# Designing a minibinder against ribosome-associated translation inhibitor RaiA

The surface of RaiA that this binder covers has two parts. One is a helical face where aromatic rings lie among lysines, and the other is a neighbouring stretch of loops rich in acidic residues. The binder, 70 residues long, lays its second helix across this surface and reaches one loop with its first. Every structure described here is a computed model of the two proteins together, and every outcome is a prediction drawn from such models, not a measurement.

Target sequence: MPPSFPYQSKTTFHGIPSSSAVEEYITKKLSFLEKLLAHYAAKGSEVLFEVEVGKTTDHHREGDVYRAEINFSAGGVHLRAEATKDDLYAALDEAKDEMQRELRRHKDKEMARVKRGGREQKKISNSPNI

Starting binder: QRRSRRSRRSMILIEIIERLKRILDELSEAQKYLRRNANDPEAEEIVEEIKEVKYAIHFVIVELELALEQ

Predicted structure:
Amino acid sequence: MPPSFPYQSKTTFHGIPSSSAVEEYITKKLSFLEKLLAHYAAKGSEVLFEVEVGKTTDHHREGDVYRAEINFSAGGVHLRAEATKDDLYAALDEAKDEMQRELRRHKDKEMARVKRGGREQKKISNSPNI
Amino acid sequence: QRRSRRSRRSMILIEIIERLKRILDELSEAQKYLRRNANDPEAEEIVEEIKEVKYAIHFVIVELELALEQ
Repeated sequence: MPPSFPYQSKTTFHGIPSSSAVEEYITKKLSFLEKLLAHYAAKGSEVLFEVEVGKTTDHHREGDVYRAEINFSAGGVHLRAEATKDDLYAALDEAKDEMQRELRRHKDKEMARVKRGGREQKKISNSPNI
Repeated sequence: QRRSRRSRRSMILIEIIERLKRILDELSEAQKYLRRNANDPEAEEIVEEIKEVKYAIHFVIVELELALEQ
């Protein structure tokens, strides 16, 4: 069992200087995804998040526009989320929320495929955690 | 009793998070107002100062969200 579980992350900054505060924020936001990662880490796949964050080149009279992009990869699974906002942290928040939804959706599809294999058809208590 | 106390704590934290998110929205509106009505370097400096306040609020929110996970 590799002790480097659960994931690696790398952040790239575009059009703004790198910032340890922003990297710390990203780390905290990504930690909300950790419980969803057990599914992928258990398959022995290396789990990677690549985060890109920065200013767009658009000129706006109302100020700068920021984009955040989160790319997830584990084995053959690749998921991408992105958001554009007038606030860097709001863009990161929305990108994280979108990634969380995509990870859940992908996990739910895998679970539905397993259950259709006939193991448990009955009385599955569906308590939405959302 | 322990479950009831944890549920009450969670509801309090959720309320605080929602209030802070509303403050973030108001600060964003203030930045837009400044840019529309005071197109000069002093207004841009104030907009940048508001951005730093929003950063601090985002950091508080993420700490509260982490507390909800526990």

At the outset, binder Y55, H58, F59, V62, L66 and E69 cover the target's aromatic residues Y89, Y25 and F32. Binder R36, K54, E63 and E65 form salt bridges with target E62, D87, K28 and K29, respectively. Each round edits the template, meaning the best design so far, and is judged against it.

1. H58R, in the second helix, is predicted to be harmful. The binder's histidine nestles among target Y25, D87, Y89 and A90 and hydrogen-bonds to D87, whereas the arginine variant cannot be placed reliably. Arginine might seem a natural partner for aspartate, but this niche probably suits a compact ring better.

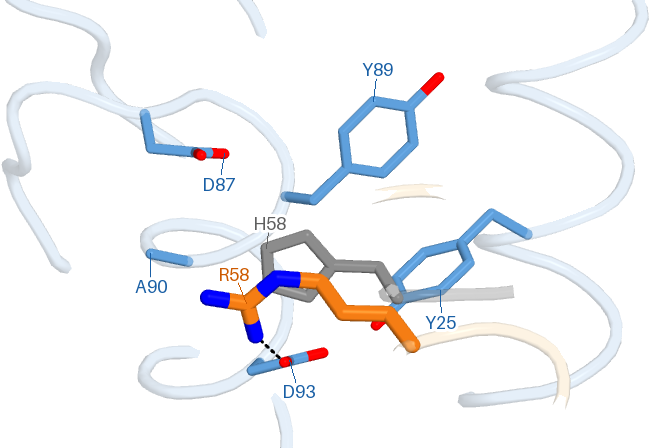
H58R with target Y25, D87, Y89 and A90, showing the old side chain in gray, the new in orange and target residues in blue. Throughout, dashed lines are the polar contacts of just the one model drawn; some don't hold up in repeat predictions, and the text doesn't count them.

2. With L66Y, predicted affinity falls. Near the end of the second helix, the leucine rests against target K28 and F32. Tyrosine keeps both contacts and adds a hydrogen bond to target S31, so the contacts alone do not explain the loss. An exposed hydrogen bond often gains little, because water already satisfies both partners.

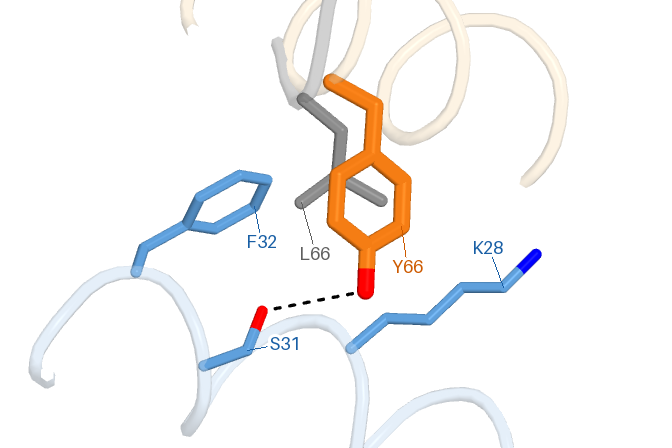
L66Y beside target K28, S31 and F32.

3. F59I+L66F ranks lower than the template. Isoleucine still meets target Y25, as the phenylalanine did, while the new ring at binder position 66 keeps target F32 but loses K28. This fits a preference for leucine over aromatics there, though either edit could be responsible.

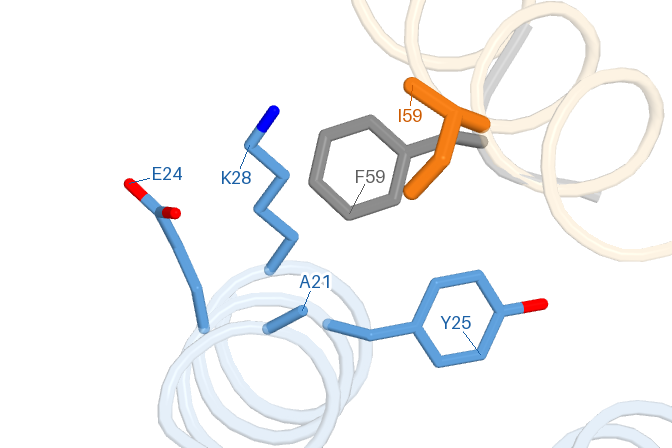
F59I with target A21, E24, Y25 and K28.

4. Predicted affinity is lower for H58R+E69Q. The edits replace the histidine bonded to target D87 and the glutamate lying against target F32, and no dependable binding arrangement emerges. Since H58R is unfavorable alone, this round says little about E69Q.

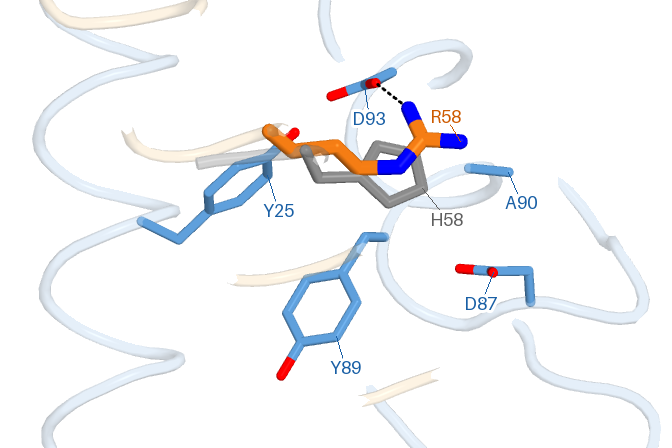
H58R among target Y25, D87, Y89, A90 and D93.

5. Y55M+F59M is predicted to be harmless, but brings no gain and is not kept. Binder M55 retains target Y89 and adds A21, while M59 extends from target Y25 to E24 and K28. Elsewhere, binder K54 and H58 lose packing against target D87 and A90, respectively, and binder E63 settles against target K28 but approaches the like-charged E24. The gains and costs of these flexible side chains plausibly cancel.

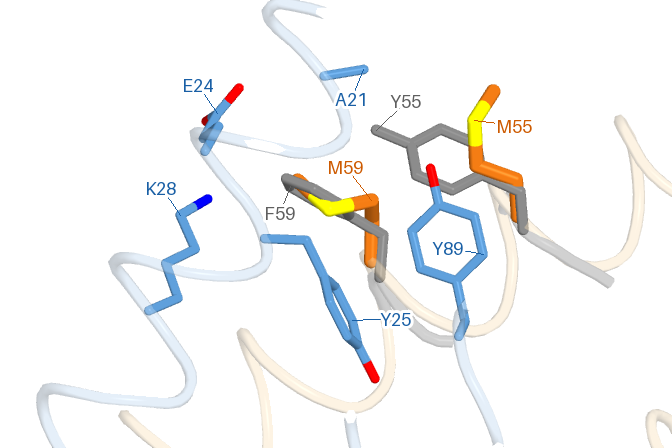
Y55M and F59M with target A21, E24, Y25, K28 and Y89.

6. R35E+L66I ranks lower. In the template, R35 on the first helix lies over target E62 and G63 and hydrogen-bonds to the E62 backbone, while binder L66 covers target K28 and F32. The variant's placement is uncertain. A glutamate may be repelled by the acidic loop, but its effect cannot be separated from the isoleucine's.

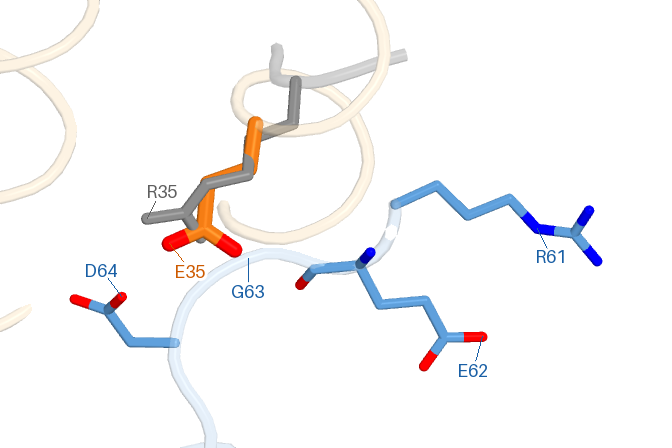
R35E beside target R61, E62, G63 and D64.

7. Y55F leaves predicted affinity about level, and the template stays. Phenylalanine preserves the contact with target Y89 and also reaches A21. The binder tyrosine's hydroxyl therefore seems to contribute little.

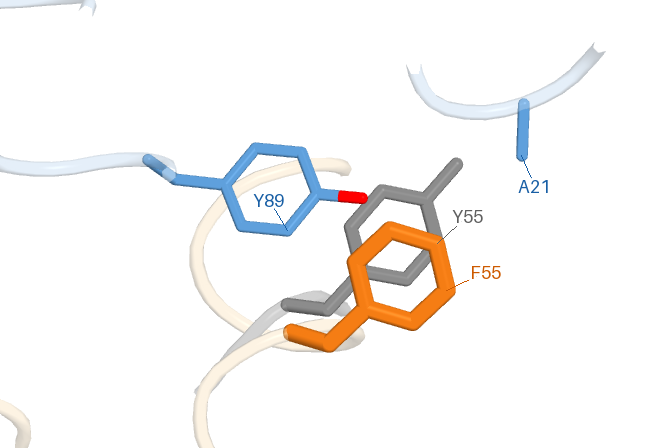
Y55F with target A21 and Y89.

8. Predicted affinity falls sharply with R35K+K54F. Phenylalanine cannot make the salt bridge that binder K54 forms with target D87, and lysine may not reproduce the arginine's hydrogen bond to the target E62 backbone. Both explanations are tentative, as the model gives no trustworthy position for this variant.

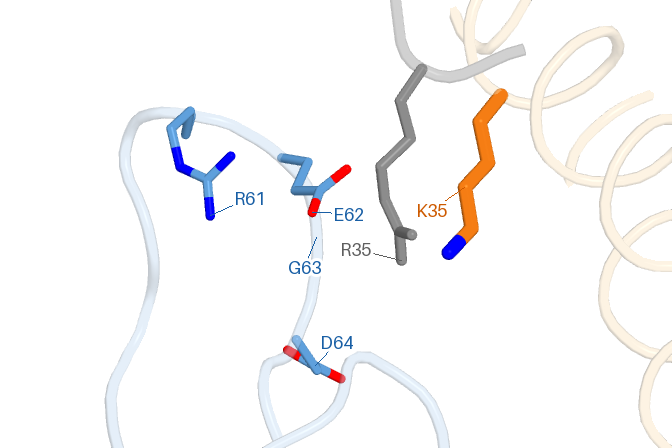
R35K next to target R61, E62, G63 and D64.

9. R35E+K54A is predicted to be very harmful. It removes the positive charges facing target E62 and D87 and adds a negative one, leaving no convincing complex. Two large losses now share the removal of binder K54, which suggests that its salt bridge matters, although position 35 changes in both.

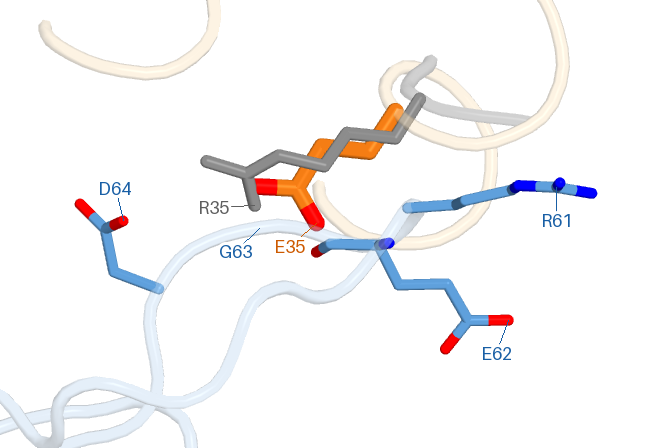
R35E with target R61, E62, G63 and D64, the variant overlaid on the template's pose.

10. S28N+E65D ranks far lower. Binder S28, in the first helix, only grazes target D86, whereas binder E65 pairs with target K29 and leans on F32. The new contacts cannot be read with confidence. Aspartate keeps the charge but is one carbon shorter, so lost reach is a plausible cause, though the asparagine may contribute.

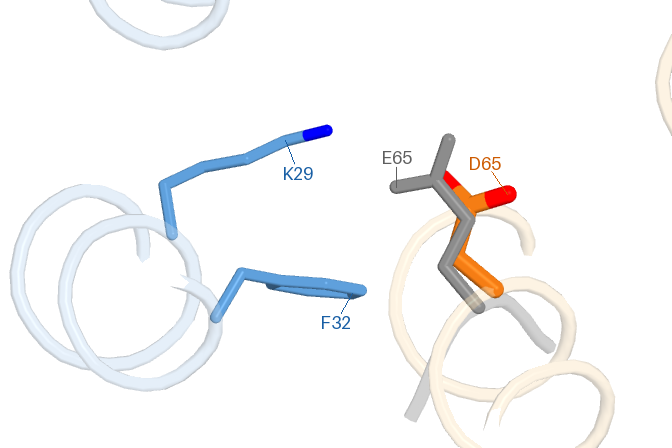
E65D with target K29 and F32.

11. For R36K+Y55W, predicted affinity is lower. The first helix's R36 forms a salt bridge with target E62, which the shorter lysine scarcely reaches. Tryptophan sits against target Y89 as tyrosine did. The missing bridge, the added bulk or both could account for the drop.

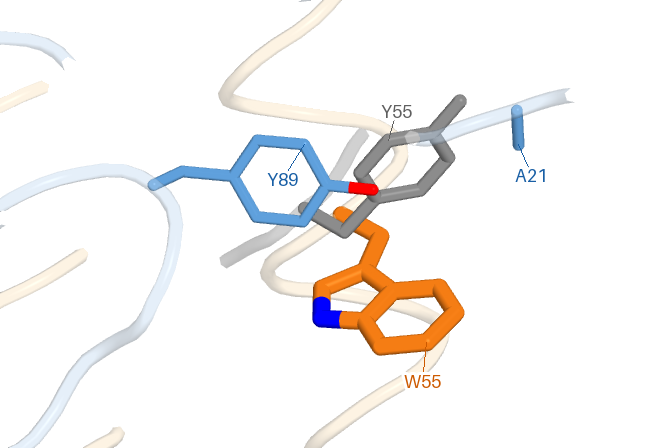
Y55W beside target A21 and Y89.

12. A30I+R35Y is predicted to be helpful, and both first-helix edits enter the template. Binder position 30 has no lasting target contact before or after. Y35 gives up the arginine's hydrogen bond but still covers target E62 and G63, and binder K51 gains a salt bridge with target D64. A flat ring may suit the exposed backbone around a glycine, although an indirect contribution from the isoleucine remains possible.

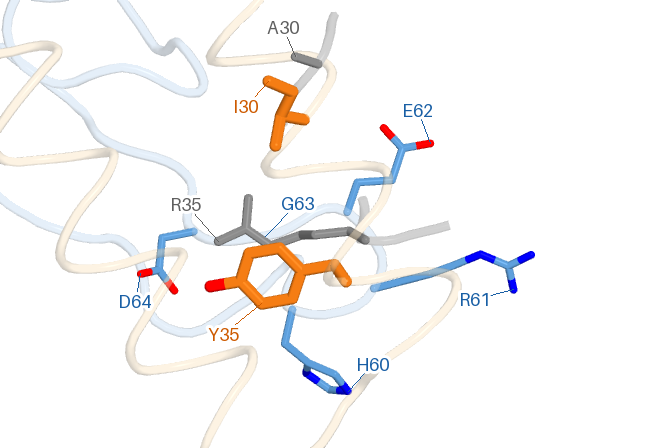
A30I and R35Y with target H60, R61, E62, G63 and D64.

13. With Y55K, predicted affinity rises greatly, and the lysine is carried forward. In the template, the tyrosine touches target A21 and Y89. Lysine keeps only Y89 and shows no new salt bridge, so direct contacts do not explain the gain. Its hydrocarbon stem may supply enough packing while its charge complements the site's acidic residues from a distance.

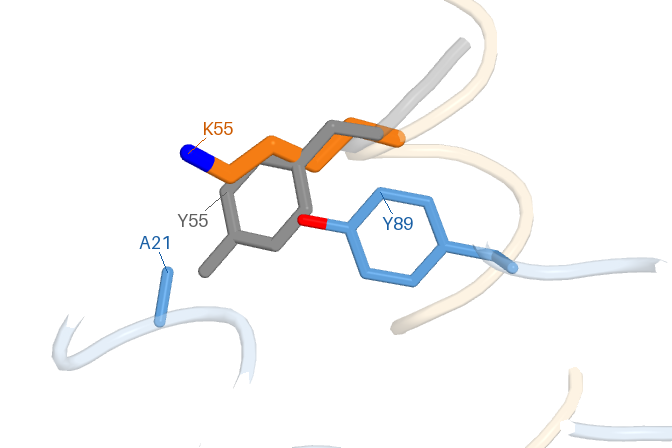
Y55K with target A21 and Y89.

14. F59Y ranks lower than this new template. By now, binder F59 is in contact with target A21, E24, Y25 and Y89. Tyrosine hydrogen-bonds to the A21 backbone but packs against only Y25 and Y89. Accommodating the hydroxyl appears to cost more in fit than the bond returns.

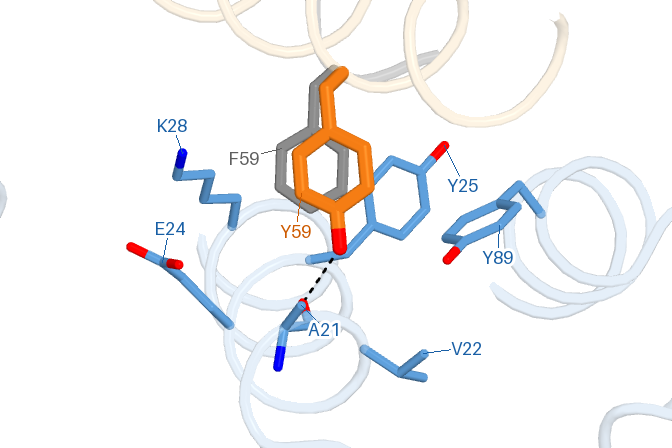
F59Y among target A21, E24, Y25 and Y89.

15. Predicted affinity is much lower with K55M+F59W. Methionine keeps the contact with target Y89 but lacks the lysine's charge. Tryptophan holds target E24 and Y25 while exchanging A21 and Y89 for K28, and binder E63 loses its salt bridge to that lysine. A new hydrogen bond from binder H58 to target D93 evidently does not compensate, and either edit may contribute to the loss.

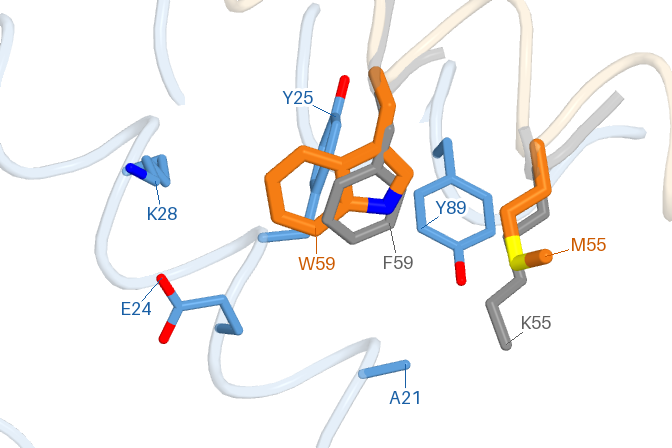
K55M and F59W with target A21, E24, Y25, K28 and Y89.

16. K55V+E65Y is predicted to be strongly harmful. Valine still meets target Y89 and tyrosine still meets target F32, but the salt bridge to target K29 disappears and binder F59 parts from Y89. Binder E48 no longer sits near the like-charged target D64, yet that does not rescue the design. The result suggests that packing alone cannot replace the charge at one or both edited positions.

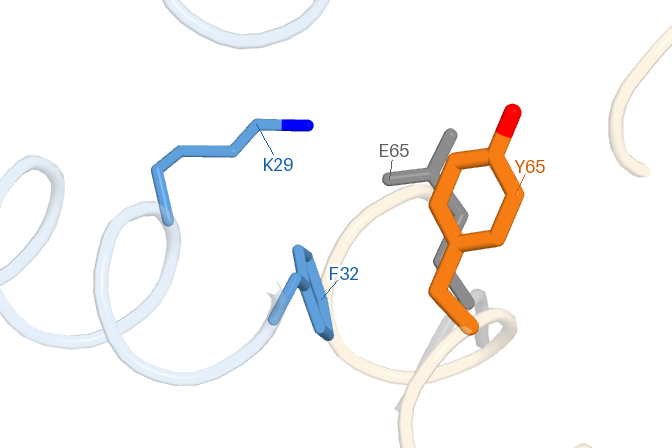
E65Y beside target K29 and F32.

The best design overall is the template from round 13, which carries A30I+R35Y+Y55K. It ranks far higher than the start, and its interface is modelled with confidence. In that complex, binder Y35 lies along target H60 through G63 and hydrogen-bonds to the H60 backbone.

Final binder: QRRSRRSRRSMILIEIIERLKRILDELSEIQKYLYRNANDPEAEEIVEEIKEVKKAIHFVIVELELALEQ

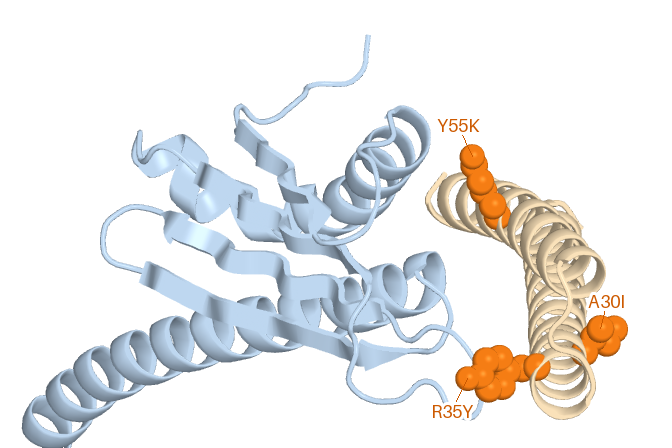
The whole final complex, with the target in pale blue, the binder in pale orange and side chains that differ from the start as orange spheres.

Against RaiA's helical face, the predictions favor close-fitting side chains of moderate size. Binder H58 occupies the niche beside target D87, F59 spans target Y25 and Y89, and L66 covers target K28 and F32. Binder V62 packs between those last two positions, though no edit tests it. Binder glutamates at 63 and 65 complete this region by pairing with target K28 and K29.

Toward the acidic loops, the predictions favor lysines on the second helix. The evidence is clearest at binder position 55, while K54 pairs with target D87 and the untested K51 engages target D64 and Y66. On the first helix, they favor tyrosine at 35, assessed only together with isoleucine at 30.

The predictions argue against arginine at binder position 58, aromatics at 66 and rings larger than phenylalanine at 59. Paired edits also caution against placing an acid at 35, removing the lysines at 54 or 55, and shortening or neutralizing E65. An extra hydrogen bond is not enough reason to accept an edit on this surface, where shape and charge appear to be the better guides.